The target is NapD, a bacterial chaperone for periplasmic nitrate reductase, and the binder is an antibody Fv. All structures and outcomes here are computed, with each swap's effect inferred from modelling rather than measured.

Target sequence: MIVSGVVIETLPGSADVVAARLRAVAQIAVEGSDGDCRLAAIWEGESGEALERFAEDLLAGDEQILGVFPVYVGEDEE

Starting design: VH: QVQLVESGPALVKPTQTLTLTCSFSGFSLSTSGVGVSWIRQPPGKALEWLALINWRDIKLYSSSLKTRLTISKDTSKSQVVLTMTNMDPVDTATYYCARATDDLLQRYYGLDLWGRGTLVTVSS VL: QPVLTQPPSASGTPGQRVTISCSGSSSNIGRFFVSWYQQVPGTAPKLLIYGNNKRPSGVPDRFSGSKSATSASLAISGLQSEDEADYYCAAADFSLKEFRVFGGGTKLTVL

Predicted complex (target, then binder):
Amino acid sequence: MIVSGVVIETLPGSADVVAARLRAVAQIAVEGSDGDCRLAAIWEGESGEALERFAEDLLAGDEQILGVFPVYVGEDEE
Amino acid sequence: QVQLVESGPALVKPTQTLTLTCSFSGFSLSTSGVGVSWIRQPPGKALEWLALINWRDIKLYSSSLKTRLTISKDTSKSQVVLTMTNMDPVDTATYYCARATDDLLQRYYGLDLWGRGTLVTVSS
Amino acid sequence: QPVLTQPPSASGTPGQRVTISCSGSSSNIGRFFVSWYQQVPGTAPKLLIYGNNKRPSGVPDRFSGSKSATSASLAISGLQSEDEADYYCAAADFSLKEFRVFGGGTKLTVL
């Protein structure tokens, strides 16, 4: 299992609306917001390729999401 | 005011288990973005990251040492404990605990405060 | 065998500018922010640069960091005798799944 701290960038003014939608997504937990265009989140999954696919799916499914940018990565104990 | 202190120093024999305690003050592991990491440095050699535990109880381990390491915290005692099994003379090093701080919105992560370190010697 | 490659030593005279390089790959420096640590012999490391080019409070502005592609550089302008130390770059590594990989360190001598 891989853990990554990520920044999700959104359209201006959209951060809180996007954060609300992401609460339904099991692989990611929103930890904070700048109230405008950036969300801090923790993603968990199987691999870096899984993170890339997750990011592609988010961008394809939500016009207010501009990108997903990893800040750190690590392997979980389990 | 803000500090971390490693237990020890320690002298252990090959195959024994090392237990190190990091006692810290002036900050809390319940604060968002805060963690404690262990790093070691063999004499005259480079720094090597070992493990991290953070405010969410996320535990990350060096891949090459993962099977030998266990990290835990006691937030109420302001302590983090590292256990390393099956010690070998090559594990002789100074062991540091350090505060890890992230601010993901600023795309920042760093080891911004270090303990003074503790020498662990592994010899027969 | 450090994942990040630094020259083992560097030197300069007081007042000069010195740079210390750090070479990585697309799985580490090319993807993640770089930090730099200063270690005076006999002491613990100290965070010097984070986020590629930012200084914590208390670090003089003569220290600066930069990153290009898969390489990073630490620059020290106006070199002073107290800058004599070991310097380590660090970053995460995606392929190795490491929270931090460190460079081998550069020993800076002030002549």

Numbering runs sequentially along each chain. Binder residues are marked HC (heavy chain) or LC (light chain), and unmarked residues belong to NapD.

The starting design lies across NapD's strands. CDR-H3 covers Gly5, Ala40 and Val71, CDR-H2 reaches Val3 and Glu31, and the light chain follows Pro70 to Val73 and meets a helix at Gly48 and Glu52. This design is the first reference, and each variant is built on and compared with the reference of the moment.

HC Lys59 forms a salt bridge with Glu77, and LC Ala92 grazes Val73. What does HC K59R + LC A92D do?

Prediction: The variant is predicted to bind much more weakly and is dropped. It has no reliable pose. Arginine keeps the positive charge, so a carboxylate beside nonpolar Val73 is the likelier, though unproven, cause.

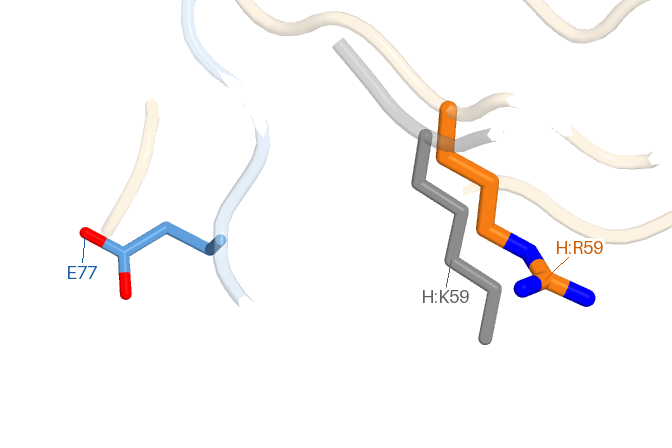
HC K59R near Glu77, with the old side chain gray, the new one orange and target residues blue. Dashes in these pictures mark polar contacts in a single prediction; the discussion ignores those that don't recur across predictions.

HC Ile58 rests against Val3. How does HC I58Y fare?

Prediction: Predicted affinity decreases sharply, and the reference stands. The model cannot place the variant with confidence, perhaps because an aromatic ring is too bulky here.

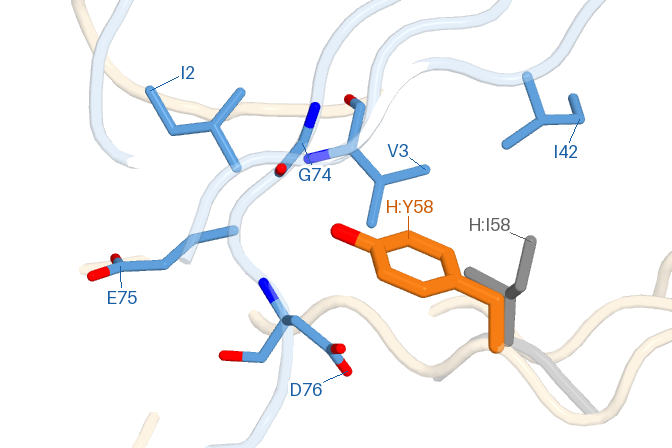
HC I58Y, overlaid on the earlier pose, with Val3, Ile42 and Asp76.

HC Leu60 touches Val3, Gly74 and Asp76, while LC Ala92 is just within reach of Val73. What follows from HC L60N + LC A92R?

Prediction: The pair is predicted to weaken binding greatly and is discarded. No dependable pose emerges. Both swaps put polar groups beside valines, and either could be responsible.

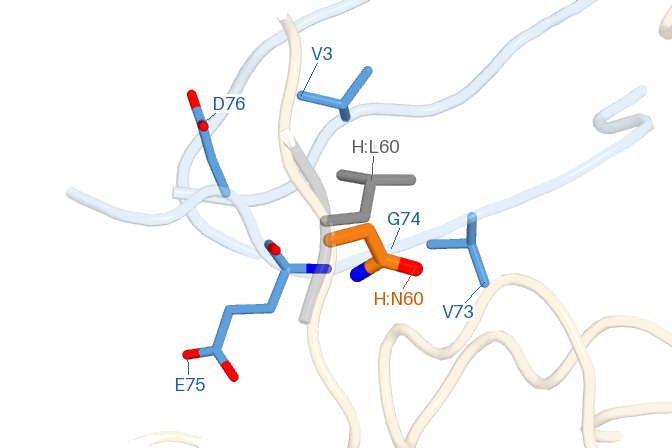
HC L60N, overlaid on the earlier pose, with Val3, Gly74 and Asp76.

HC Arg107 pairs with Glu9 and touches Phe69 and Val71, close to positively charged Arg38. What is the effect of HC R107Y?

Prediction: The variant is predicted to bind more tightly and becomes the reference. Tyrosine hydrogen-bonds to Glu9 and lies against Val7, Arg38 and Val71. It probably relieves repulsion from Arg38 while keeping a polar link to Glu9.

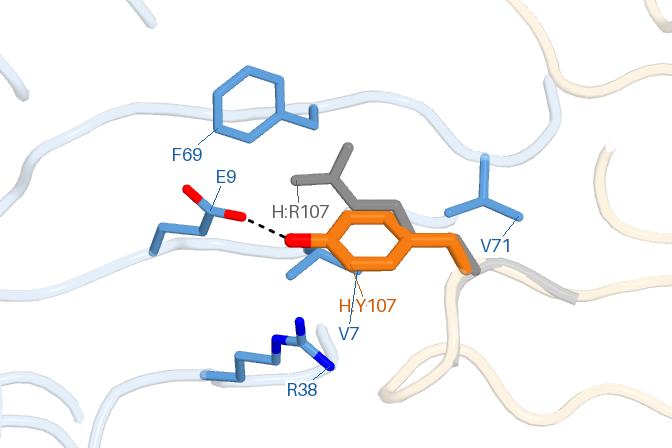
HC R107Y among Val7, Glu9, Arg38, Phe69 and Val71.

HC Gln106 brushes Arg38, and LC Arg100 has no lasting target contact. What happens with HC Q106E + LC R100F?

Prediction: Predicted affinity increases, so both swaps are kept. Neither new residue gains a contact. HC Tyr109 picks up Val71, while HC Leu60 loses Tyr72 and LC Phe94 loses Glu52. Attraction between HC Glu106 and Arg38 may help, but the contacts do not settle it.

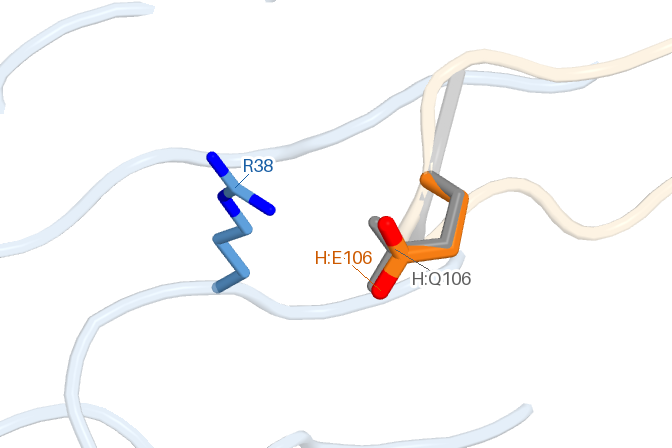
HC Q106E beside Arg38.

HC Asp102 sits against Tyr72, and HC Tyr109 against Val71 and Tyr72. How does HC D102I + HC Y109S compare?

Prediction: These swaps are predicted to strengthen binding and are carried forward. Isoleucine keeps the Tyr72 contact, while serine only skims both neighbors. HC Leu60 regains Tyr72, and HC Trp55 loosens from Glu31. A nonpolar group may suit Tyr72's ring better than a carboxylate, though neither swap is tested alone.

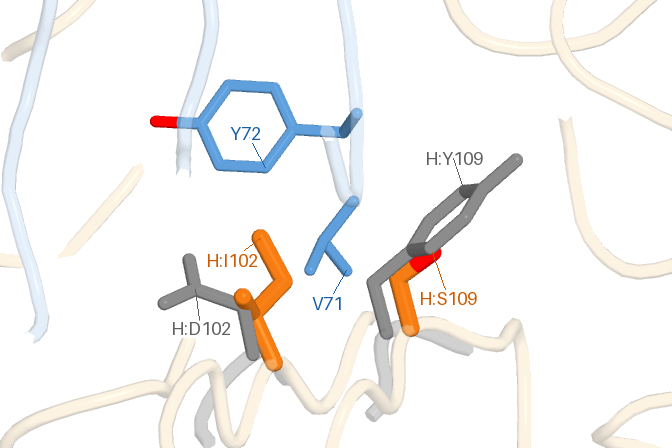
HC D102I + HC Y109S with Val71 and Tyr72.

HC Trp55 lightly contacts Glu31, and LC Arg31 forms a salt bridge with Glu52. What comes of HC W55Y + LC R31K?

Prediction: Predicted affinity is about the same, and the reference stays. Tyrosine still grazes Glu31 and lysine still pairs with Glu52, as might be expected of conservative swaps.

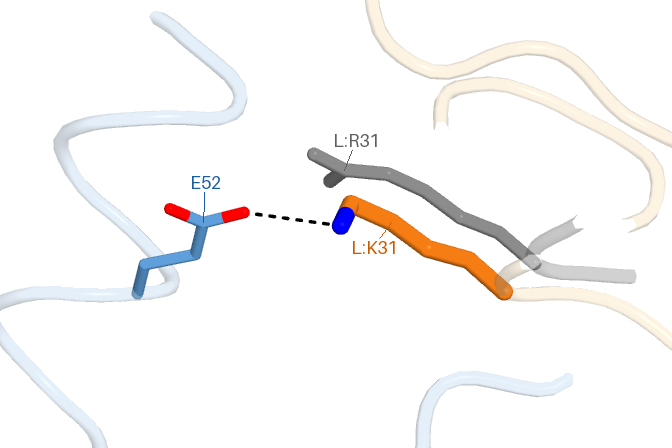
LC R31K beside Glu52.

HC Arg56 makes a salt bridge with Glu31, while HC Ile58 now only skims Val3, Ile42 and Tyr72. What does HC R56N + HC I58F do?

Prediction: This variant is predicted to bind far more weakly and is set aside. Asparagine loses Glu31. Phenylalanine contacts Val3, but HC Leu60 leaves Val3 and Tyr72, and HC Tyr61 loses its backbone hydrogen bond with Glu75. Lost charge pairing and crowding may both contribute.

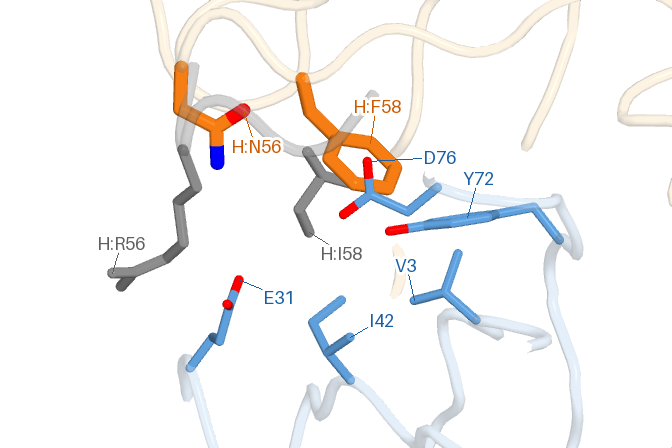
HC R56N + HC I58F with Val3, Glu31, Ile42 and Tyr72.

HC Leu104 nestles among Gly5, Ala40, Val71 and Tyr72. HC Tyr107 touches Val7 and Arg38 and hydrogen-bonds to Glu9. How does HC L104A + HC Y107E fare?

Prediction: Predicted affinity decreases steeply, and neither swap is kept. The pose becomes uncertain. Alanine probably leaves a cavity, and glutamate may repel Glu9.

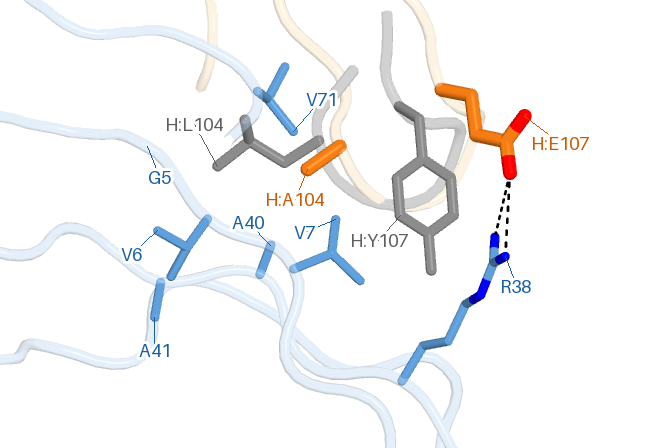
HC L104A + HC Y107E with Gly5, Val7, Arg38, Ala40 and Val71.

LC Phe32 lies along Pro70 to Val73, and HC Tyr107 spans Val7, Glu9 and Arg38. What results from HC Y107S + LC F32K?

Prediction: The pair is predicted to weaken binding severely and is rejected. No trustworthy pose is found. Removing both rings probably strips away much nonpolar contact.

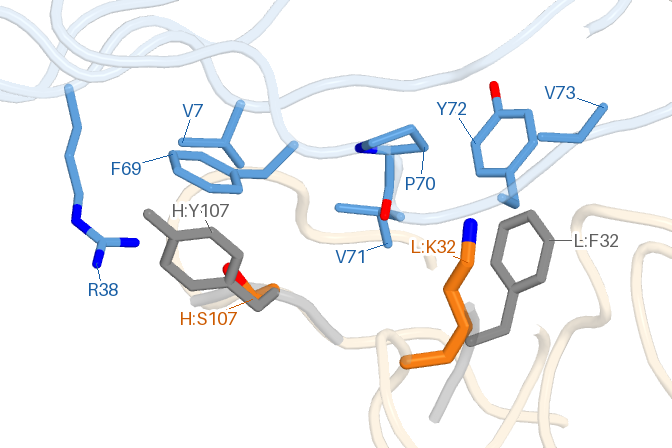
HC Y107S + LC F32K with Val7, Arg38 and Pro70 to Val73.

HC Ser109 grazes Val71 and Tyr72, part of the stretch covered by LC Phe32. What happens with HC S109D + LC F32P?

Prediction: Much weaker binding is predicted, so the reference holds. Aspartate touches Val71, and proline retains only Pro70. LC Phe33 gains Val71, while LC Phe94 loses Gly48. Proline seems unable to replace the broad aromatic face, although aspartate may share the blame.

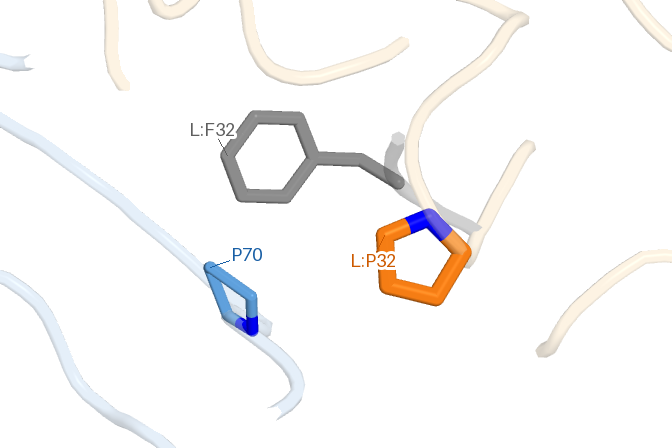
LC F32P near Pro70, with the old binder overlaid on the new pose.

Neither HC Gly110 nor LC Ser95 touches NapD consistently. What is the effect of HC G110S + LC S95K?

Prediction: The variant is predicted to bind more tightly and takes over as the reference. Both positions remain out of steady contact, but HC Glu106 gains a salt bridge with Arg38. Serine might steady CDR-H3, or lysine might complement this acidic target from a distance.

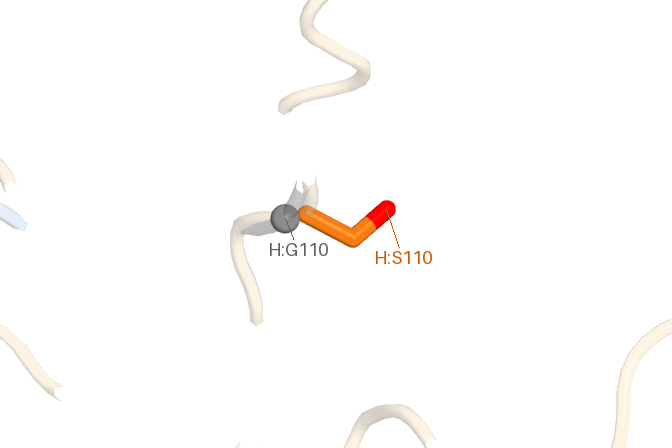
HC G110S, with no target residue near enough to draw.

HC Asn54 brushes Tyr72, and HC Leu104 contacts Gly5, Ala40, Val71 and Tyr72. How does HC N54S + HC L104F compare?

Prediction: Predicted affinity decreases, and the variant is dropped. Serine makes no steady contact, and phenylalanine trades Val71 for Val6. HC Leu105 loses its side-chain hold on Ser33, Arg38 and Leu39 while gaining Asp34, and HC Tyr107 gains Phe69. The larger ring may displace the loop.

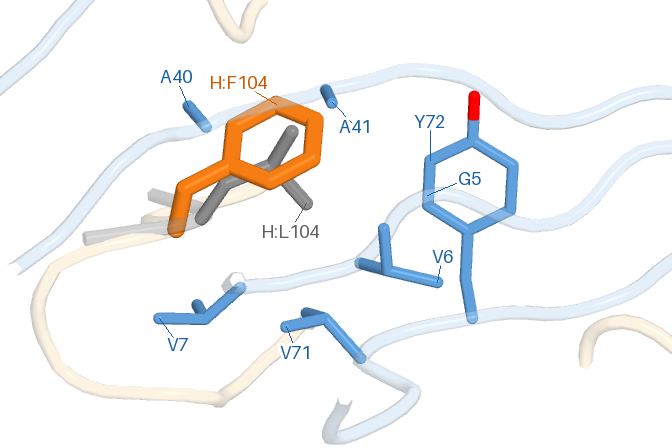
HC L104F among Gly5, Val6, Ala40, Val71 and Tyr72.

HC Leu60 rests on Val3, Tyr72 and Gly74, with HC Asn54 also near Tyr72. What follows from HC N54R + HC L60K?

Prediction: The swaps are predicted to weaken binding greatly and are not retained. The model finds no convincing pose. Despite the acidic residues nearby, two long, positive side chains probably suit this largely nonpolar patch poorly.

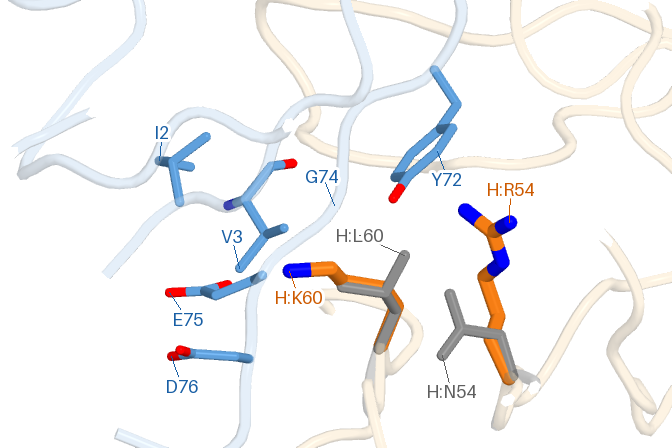
HC N54R + HC L60K, overlaid on the earlier pose, with Val3, Tyr72 and Gly74.

HC Arg56 pairs with Glu31, and HC Ser109 skims Val71 and Tyr72. What does HC R56W + HC S109K do?

Prediction: Predicted affinity decreases markedly, leaving the reference in place. Tryptophan touches Glu31 without a salt bridge, and lysine meets Tyr72. HC Ser63 and HC Lys66 lose contacts along Glu75 to Glu77. Both replacements of HC Arg56 suggest that its charge matters, though neither comes alone.

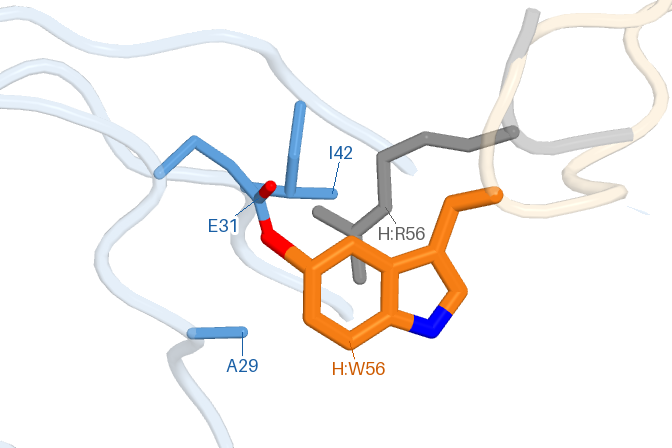
HC R56W with Ala29, Glu31 and Ile42.

HC Tyr107 contacts Val7, Glu9, Arg38 and Val71, and HC Ser109 lightly meets Val71 and Tyr72. How does HC Y107K + HC S109D fare?

Prediction: The variant is predicted to bind more weakly and is discarded. Lysine forms a salt bridge with Glu9 and keeps both valines, but loses Arg38. Aspartate makes only glancing contact, and LC Phe32 loses Val73. Restoring positive charge near Arg38 may outweigh the new bridge.

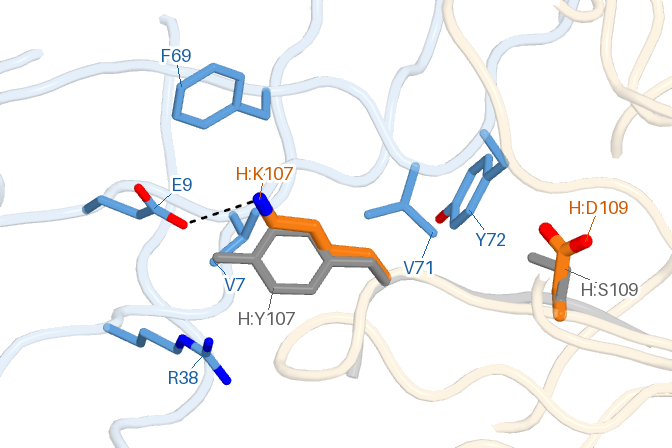
HC Y107K + HC S109D with Val7, Glu9, Arg38, Val71 and Tyr72.

LC Lys97 lies against Ile2 and Glu75, while HC Leu104 sits among Gly5, Ala40, Val71 and Tyr72. What comes of HC L104F + LC K97F?

Prediction: A large decrease in affinity is predicted, and the reference stands. HC Phe104 gains Val6 and Val7 but loses Tyr72, and LC Phe97 touches Ile2, Ser47 and Gly74. The pose shifts, with HC Arg56 loosening from Glu31 and HC Ile58 and HC Leu60 leaving Val3. The two rings may pry CDR-H2 away.

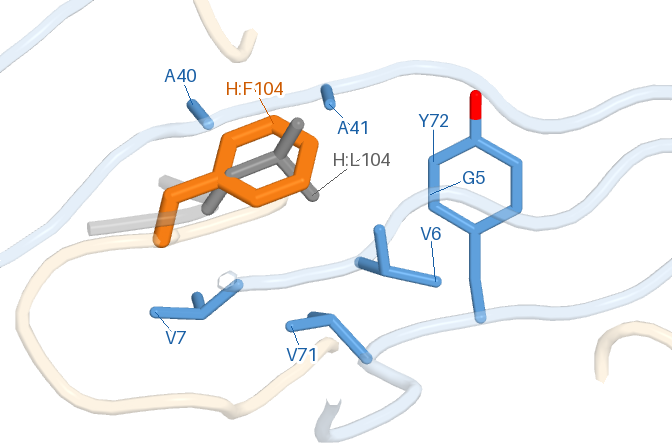
HC L104F with Gly5, Val6, Val7, Ala40, Val71 and Tyr72.

From those same contacts of HC Leu104 and LC Lys97, what happens with HC L104F + LC K97Y?

Prediction: This pair is predicted to weaken binding, though less severely, and is not kept. The rings make the same contacts as in the previous variant, but tyrosine adds a hydrogen bond to the Gly48 backbone, which may soften the loss. HC Ser109 gains a bond to the Val71 backbone, yet HC Arg56 and HC Leu60 again loosen from Glu31 and Val3.

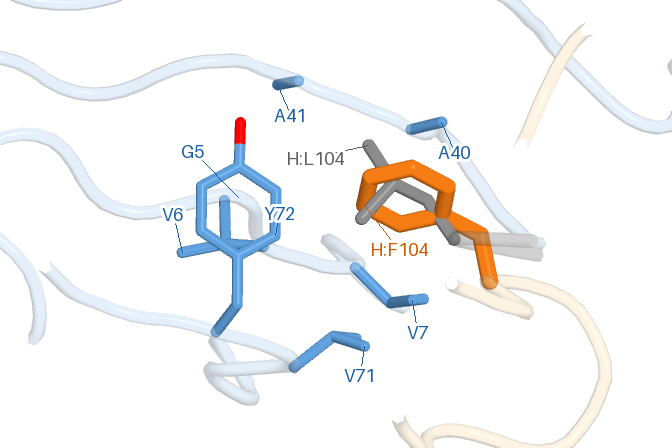
HC L104F among Gly5, Val6, Val7, Ala40, Val71 and Tyr72.

The best design overall carries HC D102I + HC Q106E + HC R107Y + HC Y109S + HC G110S + LC S95K + LC R100F. It has a confidently modelled interface and is predicted to bind much more tightly than the start.

Final design: VH: QVQLVESGPALVKPTQTLTLTCSFSGFSLSTSGVGVSWIRQPPGKALEWLALINWRDIKLYSSSLKTRLTISKDTSKSQVVLTMTNMDPVDTATYYCARATIDLLEYYSSLDLWGRGTLVTVSS VL: QPVLTQPPSASGTPGQRVTISCSGSSSNIGRFFVSWYQQVPGTAPKLLIYGNNKRPSGVPDRFSGSKSATSASLAISGLQSEDEADYYCAAADFKLKEFFVFGGGTKLTVL

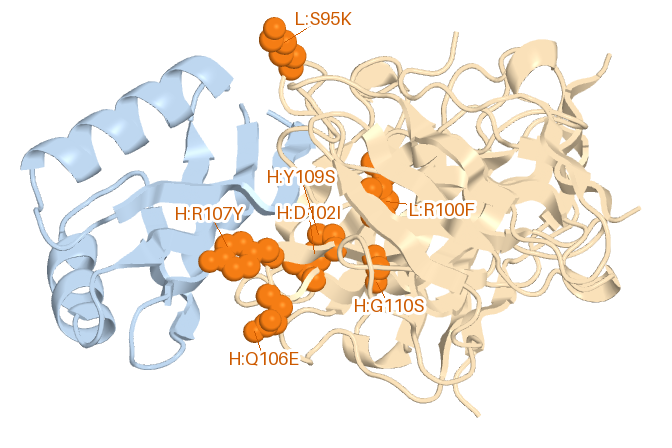
The final complex, with NapD pale blue, the binder pale orange and changed side chains as orange spheres.

The predictions favor a closely fitted nonpolar center: leucine at HC 104 over Gly5 and Ala40, isoleucine at HC 58 and leucine at HC 60 against Val3, and phenylalanine at LC 32 along Pro70 to Val73. Tyrosine at HC 107 suits the mixed surface of Val7, Glu9 and Arg38, and HC Leu105, never varied, holds the strand at Arg38 to Ala40. Isoleucine at HC 102 and serine at HC 109 are favored as a pair beside Tyr72.

Around this center, the models favor matched charges: arginine at HC 56 for Glu31, glutamate at HC 106 for Arg38, arginine or lysine at LC 31 for Glu52, and lysines at HC 66 and LC 97 near Glu75. They disfavor aromatic rings at HC 58 or HC 104, polar replacements at HC 60, charge at LC 92 or HC 107, and loss of the ring at LC 32. Most of these preferences come from paired swaps, so the clearest are the two tested alone: tyrosine over arginine at HC 107, and isoleucine over tyrosine at HC 58.